# Substitutions in a nanobody against a molybdopterin synthase sulfur carrier subunit

Target, the molybdopterin synthase sulfur carrier subunit from the Terrabacteria group: MTNVKVIFFGQLRTFTGTRERTISLEDSADLSHLISRLNEEYDNFEAQINSIKGLRILVNGREYELTGGLNTPLYEGDTVVFLPPVFGG

Starting nanobody: QVQLQESGGGLVQPGGSLRLSCAASGRDFSDAIKSWFRQAPGKEREFVAVALGDPTNLFYADSVQGRFTVSRDDAKNTVYLQMNSLKPEDTAVYYCAILPEDEYGEFEKYWGQGTQVTVSS

The two are predicted to dock like this:
């Protein structure tokens, strides 16, 4: 099992009810597997993140598009941050 | 009352270094997003760097990646920006921004007064 810390900010913190969680994934999981697992636990999680214009997904502080997109591999102790735009309005 | 005070700005030659500090008071910001922005004359304020609470979760604008390092000292309510290999294009007023959020996920926004950084020969 691979344990990944997930951190939620802003409206995603409100939607999930928490700042952070540890999620256990199968070994060799990637970011798409994490999102699917979160979608199982939080109704419409995937739709929620897709609706947030300007959402950043950071894997260990790097934008996921730069780490392999949805195929970004996840390892034990990795941190994934879902960061909505912080300077809206 | 919350107060943010930047320091460390100044005049430096190209290739030089500066270290900015932003000391916050009036509230514990240990769990807040801490960030740096800059604004050059006649331009919009732009993002520079952010520290997302966990010391390993740092994010930088492409224009400063590899040259600037953000760090935080939560015991002192302070965020730092180490700026290396400075270029004339880095000339701007640098602002710290500290963003706590309430229990509903709404961000509050606190801005410093700004500190001038001028990179010129």
């Amino acid at each position: 099992m691979t344990n990944v810390k997930v951190i939620f900010f802003g409206q995603l913190r409100t939607f999930t009810g928490t700042r952070e969680r540890t999620i256990s994934l199968e070994d060799s999981a990637d970011l798409s597997h994490l999102i699917s697992r979160l979608n199982e636990e939080y109704d419409n999680f995937e739709a929620q993140i897709n609706s947030i214009k300007g959402l950043r997904i950071l894997v260990n502080g790097r934008e996921y598009e730069l780490t392999g997109g949805l195929n970004t591999p996840l390892y034990e102790g990795d941190t994934v941050v879902f960061l909505p735009p912080v300077f809206g309005g | 009352q919350v107060q943010l005070q930047e320091s460390g700005g100044g005049l430096v030659q190209p290739g030089g270094s500066l270290r900015l500090s932003c000391a916050a008071s009036g509230r514990d910001f240990s769990d807040a997003i801490k960030s740096w922005f800059r604004q050059a004359p006649g331009k919009e304020r732009e993002f520079v760097a952010v520290a997302l609470g966990d010391p390993t979760n740092l994010f930088y604008a492409d224009s400063v990646q590899g040259r600037f390092t953000v760090s935080r000292d939560d015991a002192k309510n302070t965020v730092y920006l180490q700026m290396n290999s400075l270029k004339p294009e880095d000339t701007a007023v640098y602002y710290c921004a500290i963003l706590p959020e309430d229990e509903y996920g709404e961000f509050e926004k606190y801005w410093g007064q700004g500190t001038q950084v001028t990179v010129s020969s």

The target site combines a hydrophobic strand surface (Ile7, Phe9, Leu58, Val81, Leu83), a polar patch (Arg13, Thr14, Arg19) and the C-terminal tail (Val86 to Gly89). Initially, the binder's CDR2 covers the strands, CDR3 reaches from the polar patch to the tail, and framework Phe37 meets target Phe87. Numbering is sequential along each chain, without an antibody scheme.

All structures and binding outcomes here are computed, and none has been tested experimentally. Each round modifies the incumbent, the best binder so far, and is compared with it.

## Round 1: Leu52Val/Lys109Phe

The Leu52Val/Lys109Phe mutant shows greatly diminished predicted binding, with no reliable pose. Binder Leu52 in CDR2 packs against target Phe9, Val81 and Leu83, while Lys109 only grazes the tail. Valine may be too short to span that patch, though either substitution could be responsible. The starting design remains the incumbent.

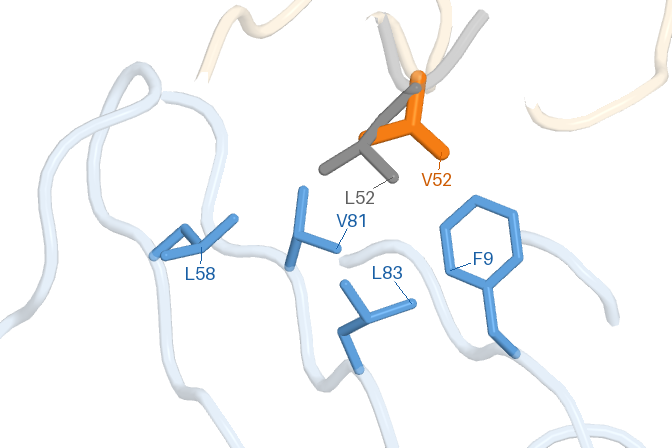
Leu52Val laid onto the earlier pose near target Phe9, Val81 and Leu83, with the old side chain gray, the new one orange and target residues blue. The close-ups each come from a single predicted structure, whose polar contacts are dashed; some don't hold up in repeat predictions, and the text doesn't count them.

## Round 2: Asp28Ser/Ile33Leu/Leu58Ala

For Asp28Ser/Ile33Leu/Leu58Ala, the computed verdict is stabilizing for binding. In CDR1, Leu33 keeps isoleucine's contact with target Phe9 and adds Val86, perhaps because its branch lies farther from the backbone. Binder position 28 stays off the target, and position 58 still only brushes target Gly61. Leu33 is the likeliest contributor, and all three substitutions carry forward.

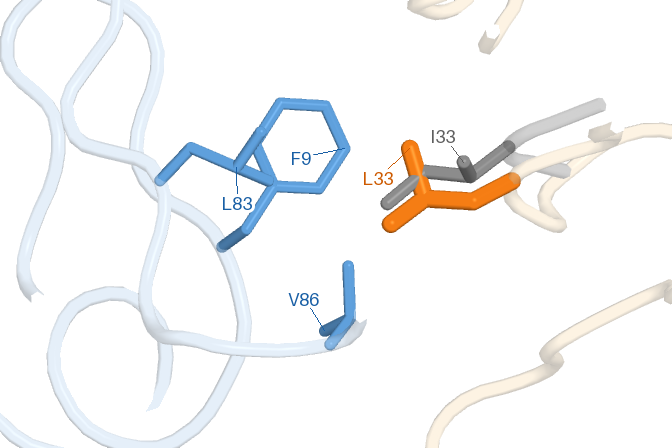
Ile33Leu beside target Phe9, Leu83 and Val86.

## Round 3: Ala58Lys/Glu101Lys

Ala58Lys/Glu101Lys seems to diminish predicted affinity sharply and yields no credible complex. Binder Glu101 in CDR3 forms salt bridges with target Arg13 and Arg19 and hydrogen-bonds to the Gly10 backbone. Lysine would put positive charge between those arginines, a likelier cause than the change at peripheral position 58. The incumbent stays.

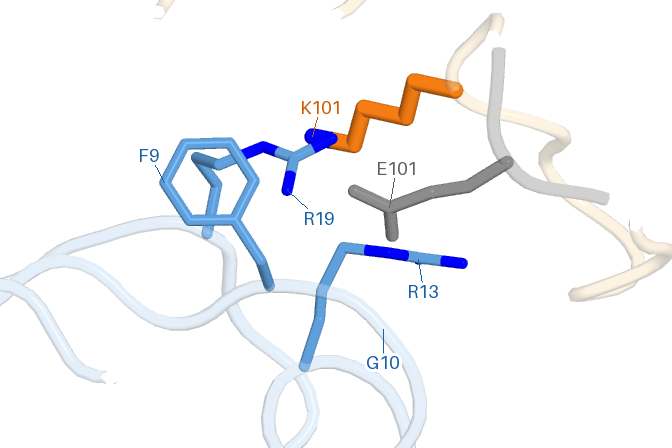
Glu101Lys laid onto the earlier pose near target Gly10, Arg13 and Arg19.

## Round 4: Leu33Ile/Leu52Ile

If the binder takes on Leu33Ile/Leu52Ile, its engagement is expected to be severely impaired. Ile33 gives up target Val86, and Ile52 packs on Phe9 instead of Val81 and Leu83. Binder Asn57 gains a hydrogen bond to the target Gly61 backbone, but Gly105 loses its bond to Thr14. These isomers are similarly hydrophobic, so shape probably matters. Both leucines stay.

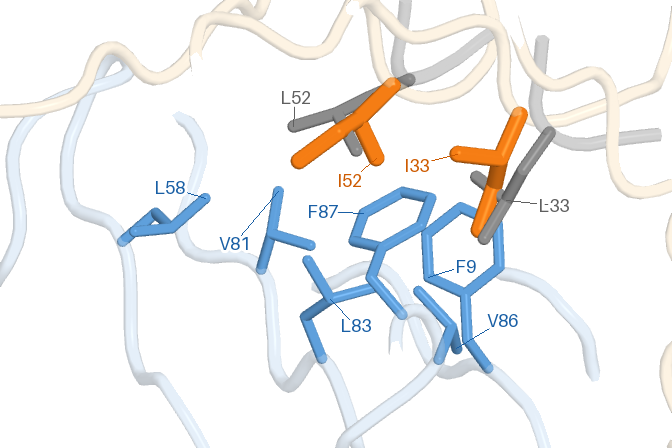
Leu52Ile and Leu33Ile among target Phe9, Val81, Leu83 and Val86.

## Round 5: Gly53Asp/Pro55Asn

When Gly53Asp/Pro55Asn is introduced, the modelled complex is tighter. Neither CDR2 position previously holds a steady contact, and afterwards Asp53 merely grazes target Ile7. Binder Asp31 even loses its salt bridge to target Arg19, and Phe59 its packing on Phe87. The contacts do not explain the gain, but this variant becomes the incumbent.

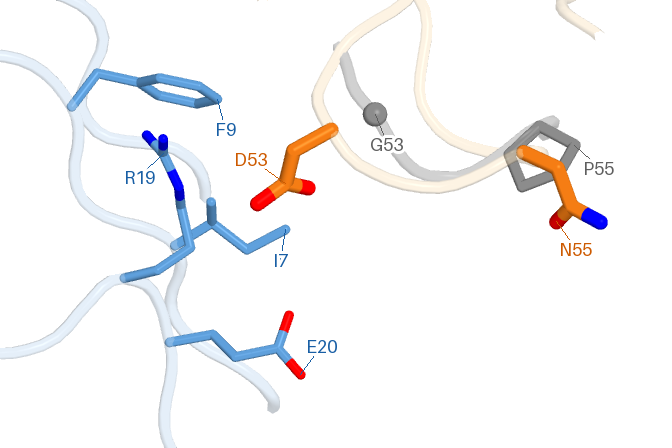
Gly53Asp and Pro55Asn near target Ile7, Phe9 and Arg19.

## Round 6: Asp31Tyr/Asp102Trp/Glu103His

The Asp31Tyr/Asp102Trp/Glu103His mutant has much weaker predicted binding and no dependable pose. Binder Asp102 makes a backbone hydrogen bond to target Arg13, while Asp31 lies lightly against Arg19 and Glu103 against Arg13 and Thr14. Replacing these acids with bulky rings may remove attraction to the arginines or distort CDR3. None is kept.

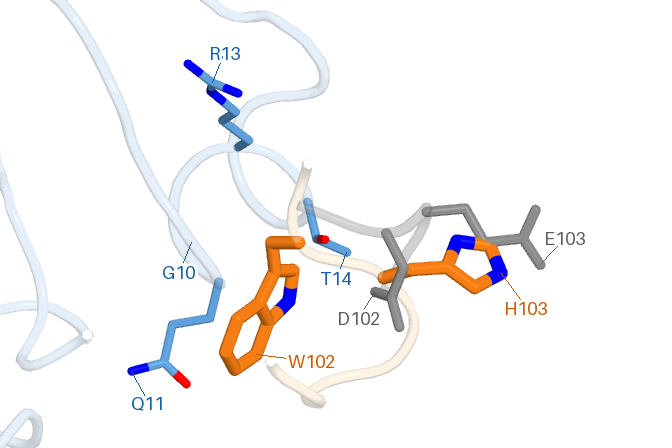
Asp102Trp and Glu103His near target Gln11, Arg13 and Thr14.

## Round 7: Ser35Val/Phe107Met

For Ser35Val/Phe107Met, the computed verdict is strongly destabilizing, and the binder cannot be placed with confidence. Binder Phe107 in CDR3 rests on target Phe9, Gly10 and Val86, whereas Ser35 just reaches Phe87. Flexible methionine may substitute poorly for a flat ring, though valine could also disturb the fold. The incumbent is unchanged.

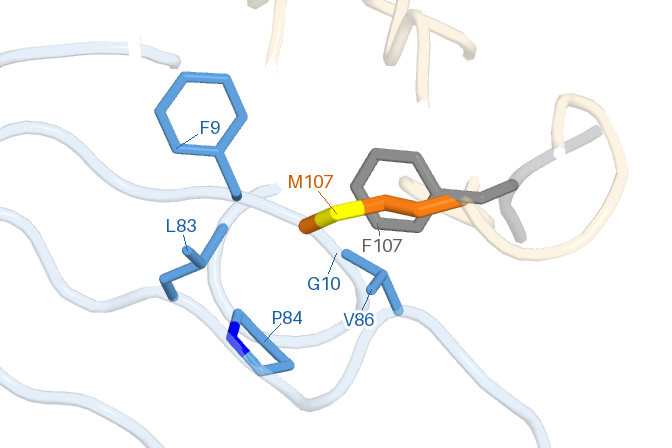
Phe107Met beside target Phe9, Gly10 and Val86.

## Round 8: Ala58Gly/Phe107Pro

Ala58Gly/Phe107Pro appears to lower predicted affinity, and the pose shifts. Binder Gly58 still skims target Gly61, but Pro107 keeps none of the ring's packing. Binder Glu101 loses target Arg19, Asp102 loses Arg13 and Val50 loses Phe87. New contacts (binder Asp31 to target Arg13, Leu33 to Leu83, Leu52 to Leu58) apparently do not compensate, and the pair is dropped.

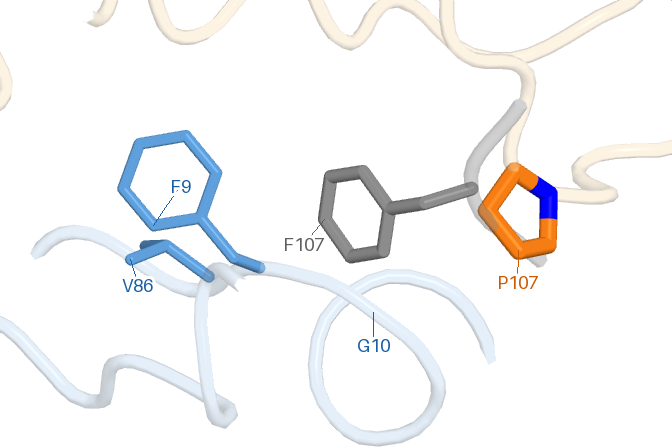
Phe107Pro beside target Phe9, Gly10 and Val86.

## Round 9: Leu52His/Asp54Gly

With Leu52His/Asp54Gly, the binder is expected to engage far less well, and no convincing pose emerges. Histidine brings a polar ring to where Leu52 meets target Phe9, Val81 and Leu83, which probably suits that greasy surface poorly. Binder Asp54 has no lasting contact in the incumbent, although glycine could loosen CDR2. Neither substitution is retained.

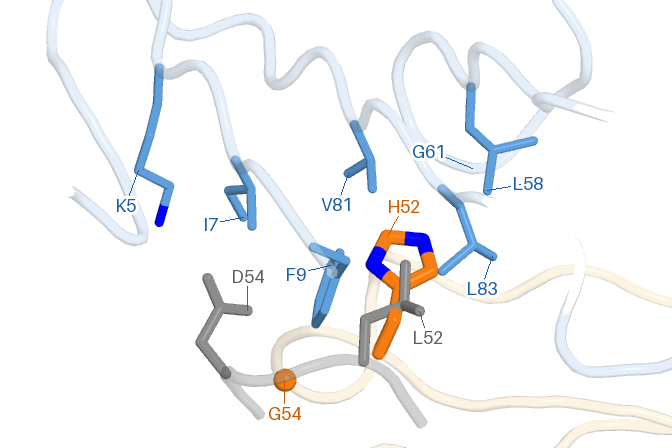
Leu52His and Asp54Gly near target Lys5, Phe9, Val81 and Leu83.

## Round 10: Leu33Gln/Phe59Tyr

When Leu33Gln/Phe59Tyr is introduced, the modelled complex is much weaker and adopts a different pose. Binder position 33 leaves target Phe9, instead hydrogen-bonding to Arg56 and the Pro84 backbone and packing on Pro85. Position 59 moves from target Arg56, Leu58 and Glu63 to Phe9 and Val81. Added polarity may disfavor the original packing. The incumbent stands.

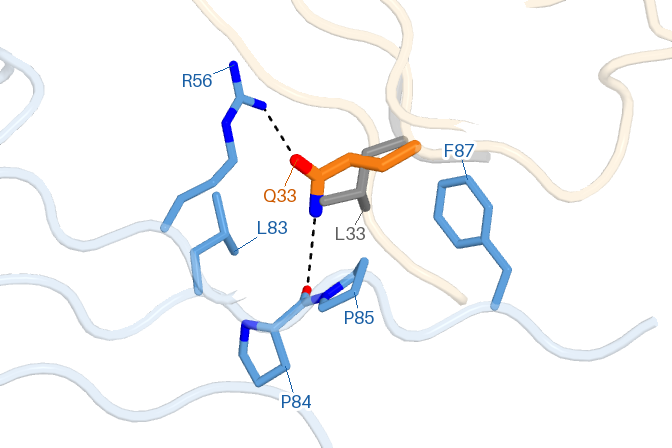
Leu33Gln near target Arg56, Pro84 and Pro85, with the old binder laid onto the new pose.

## Round 11: Asp53Leu/Ala58Leu

The Asp53Leu/Ala58Leu mutant shows enhanced predicted binding. Where Asp53 only grazes target Ile7, Leu53 packs against Ile7, Phe9 and Arg19, plausibly extending the hydrophobic interface to the arginine's aliphatic stem. Binder position 58 regains its original leucine and remains marginal to target Gly61. The contacts point to Leu53, though it is not tested alone. Both carry forward.

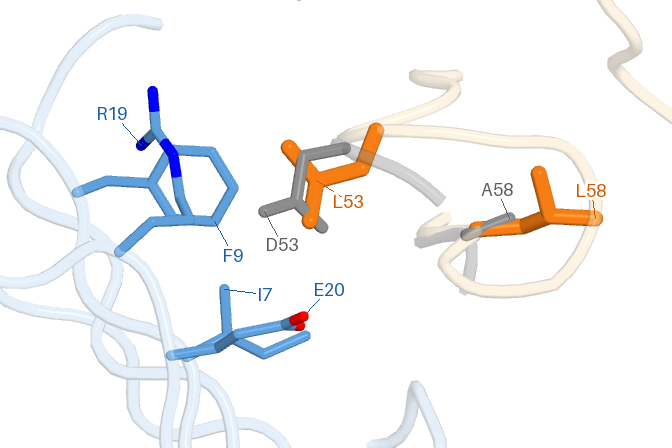
Asp53Leu/Ala58Leu, in a view of target Ile7, Phe9 and Arg19.

## Round 12: Val50Pro/Phe59Asn/Glu101Thr

For Val50Pro/Phe59Asn/Glu101Thr, the computed verdict is heavily destabilizing, without a trustworthy pose. Binder Val50 packs on target Phe87, Phe59 covers Arg56, Leu58 and Glu63, and Glu101 pairs with Arg13 and Arg19. Proline may strain the backbone, asparagine offers less packing surface and threonine lacks the charge. Any could account for the loss, and all are discarded.

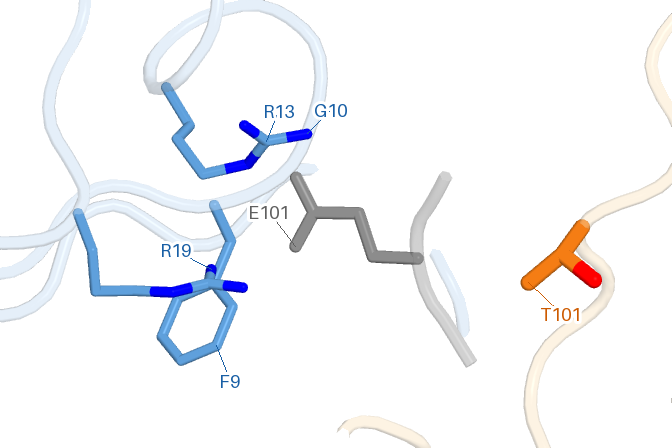
Glu101Thr laid onto the earlier pose near target Gly10, Arg13 and Arg19.

## Round 13: Leu33Met/Glu101Pro/Asp102Gly

Leu33Met/Glu101Pro/Asp102Gly seems to cut predicted affinity steeply, leaving the pose unresolved. Proline removes the carboxylate facing target Arg13 and Arg19, and with glycine may reshape the CDR3 backbone that bonds to Arg13. This obscures whether methionine could replace binder Leu33 against target Phe9 and Val86. The incumbent holds.

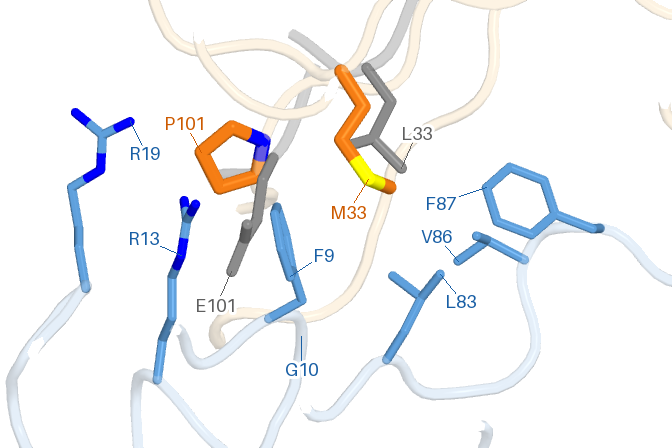
Leu33Met and Glu101Pro near target Phe9, Arg13, Arg19 and Val86.

## Round 14: Leu53Val/Tyr104Gln/Gly105Gln

If the binder takes on Leu53Val/Tyr104Gln/Gly105Gln, its engagement is predicted to suffer badly. Val53 keeps target Ile7 and Phe9 but loses Arg19, and position 104 gives up its light contact. Gln105 packs on target Gly10, Arg13 and Thr14, yet binder Glu101 loses its packing on Arg13, Asp102 its bond to Arg13, and Leu52 its contact with Phe9. A side chain at 105 may push its neighbors away. The variant is set aside.

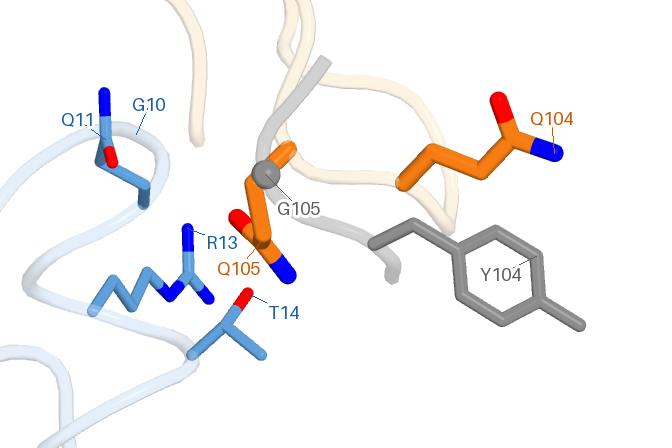
Gly105Gln and Tyr104Gln beside target Gly10, Arg13 and Thr14.

## Round 15: Leu53Trp/Glu101Tyr

When Leu53Trp/Glu101Tyr is introduced, the predicted complex is far weaker and has no well-defined pose. Tryptophan may be too large for the binder's niche beside target Ile7, Phe9 and Arg19, and neutral tyrosine cannot reproduce Glu101's salt bridges. The incumbent is retained.

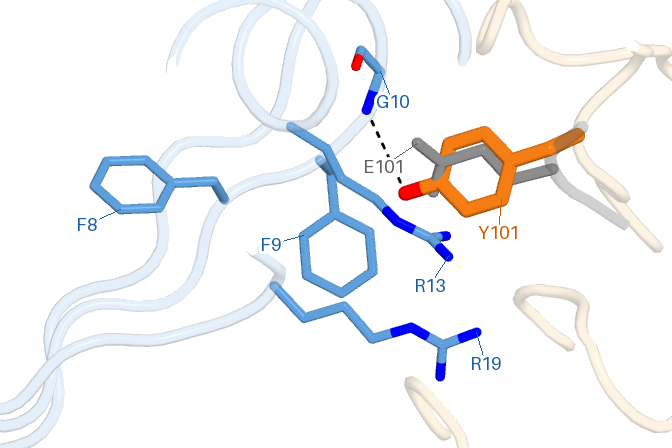
Glu101Tyr near target Gly10, Arg13 and Arg19.

## Round 16: Leu58His/Glu101Ser

The Leu58His/Glu101Ser mutant shows sharply diminished predicted binding, with no reliable placement. Binder Leu58 only skirts target Gly61, so the likelier cause is serine, which is too short and uncharged to bridge target Arg13 and Arg19. Neither substitution carries forward.

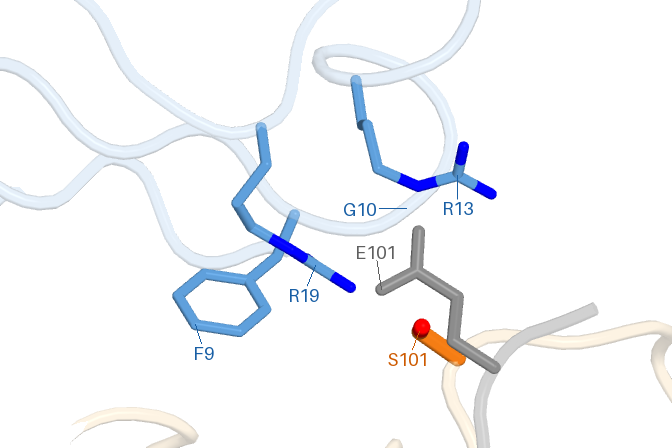
Glu101Ser laid onto the earlier pose near target Gly10, Arg13 and Arg19.

## The resulting design

The best design comes from round 11 and differs from the start by Asp28Ser/Ile33Leu/Gly53Leu/Pro55Asn. Its predicted binding is far better than the start's, and its interface is modelled with confidence.

Final nanobody: QVQLQESGGGLVQPGGSLRLSCAASGRSFSDALKSWFRQAPGKEREFVAVALLDNTNLFYADSVQGRFTVSRDDAKNTVYLQMNSLKPEDTAVYYCAILPEDEYGEFEKYWGQGTQVTVSS

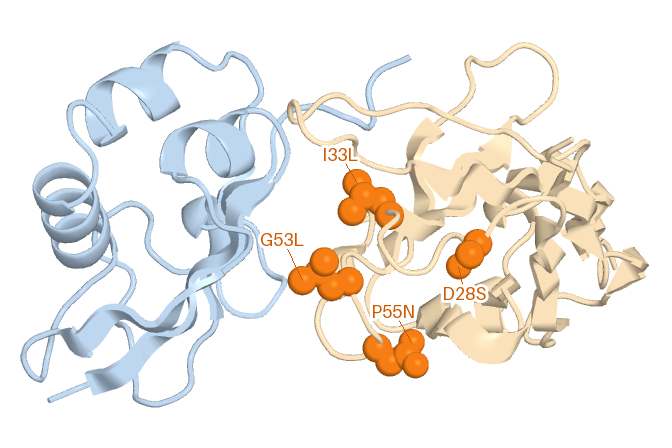
The final complex, with the target pale blue, the binder pale orange and side chains that differ from the start as orange spheres.

## What this target wants

The predictions favor hydrophobic cover around target Phe9, supplied by binder Leu33, Leu52, Leu53 and Phe107, with Phe59 over target Leu58. Leucine's reach appears to suit positions 33, 52 and 53. Along the tail, binder Phe37, Phe47 and Val50 pack on target Phe87, Leu99 meets Val86, and Lys109 hydrogen-bonds to the Val86 and Gly88 backbone.

They also favor an acid at binder position 101, facing target Arg13 and Arg19, with the Asp102 backbone close to Arg13. Every variant lacking Glu101 loses its pose, although each carries other substitutions too.

With the same caveat, the predictions argue against β-branched or polar residues at binder positions 33 and 52, removing the ring at 107, and adding bulk around 102 to 105. Extra contacts appear to help little when they displace existing ones.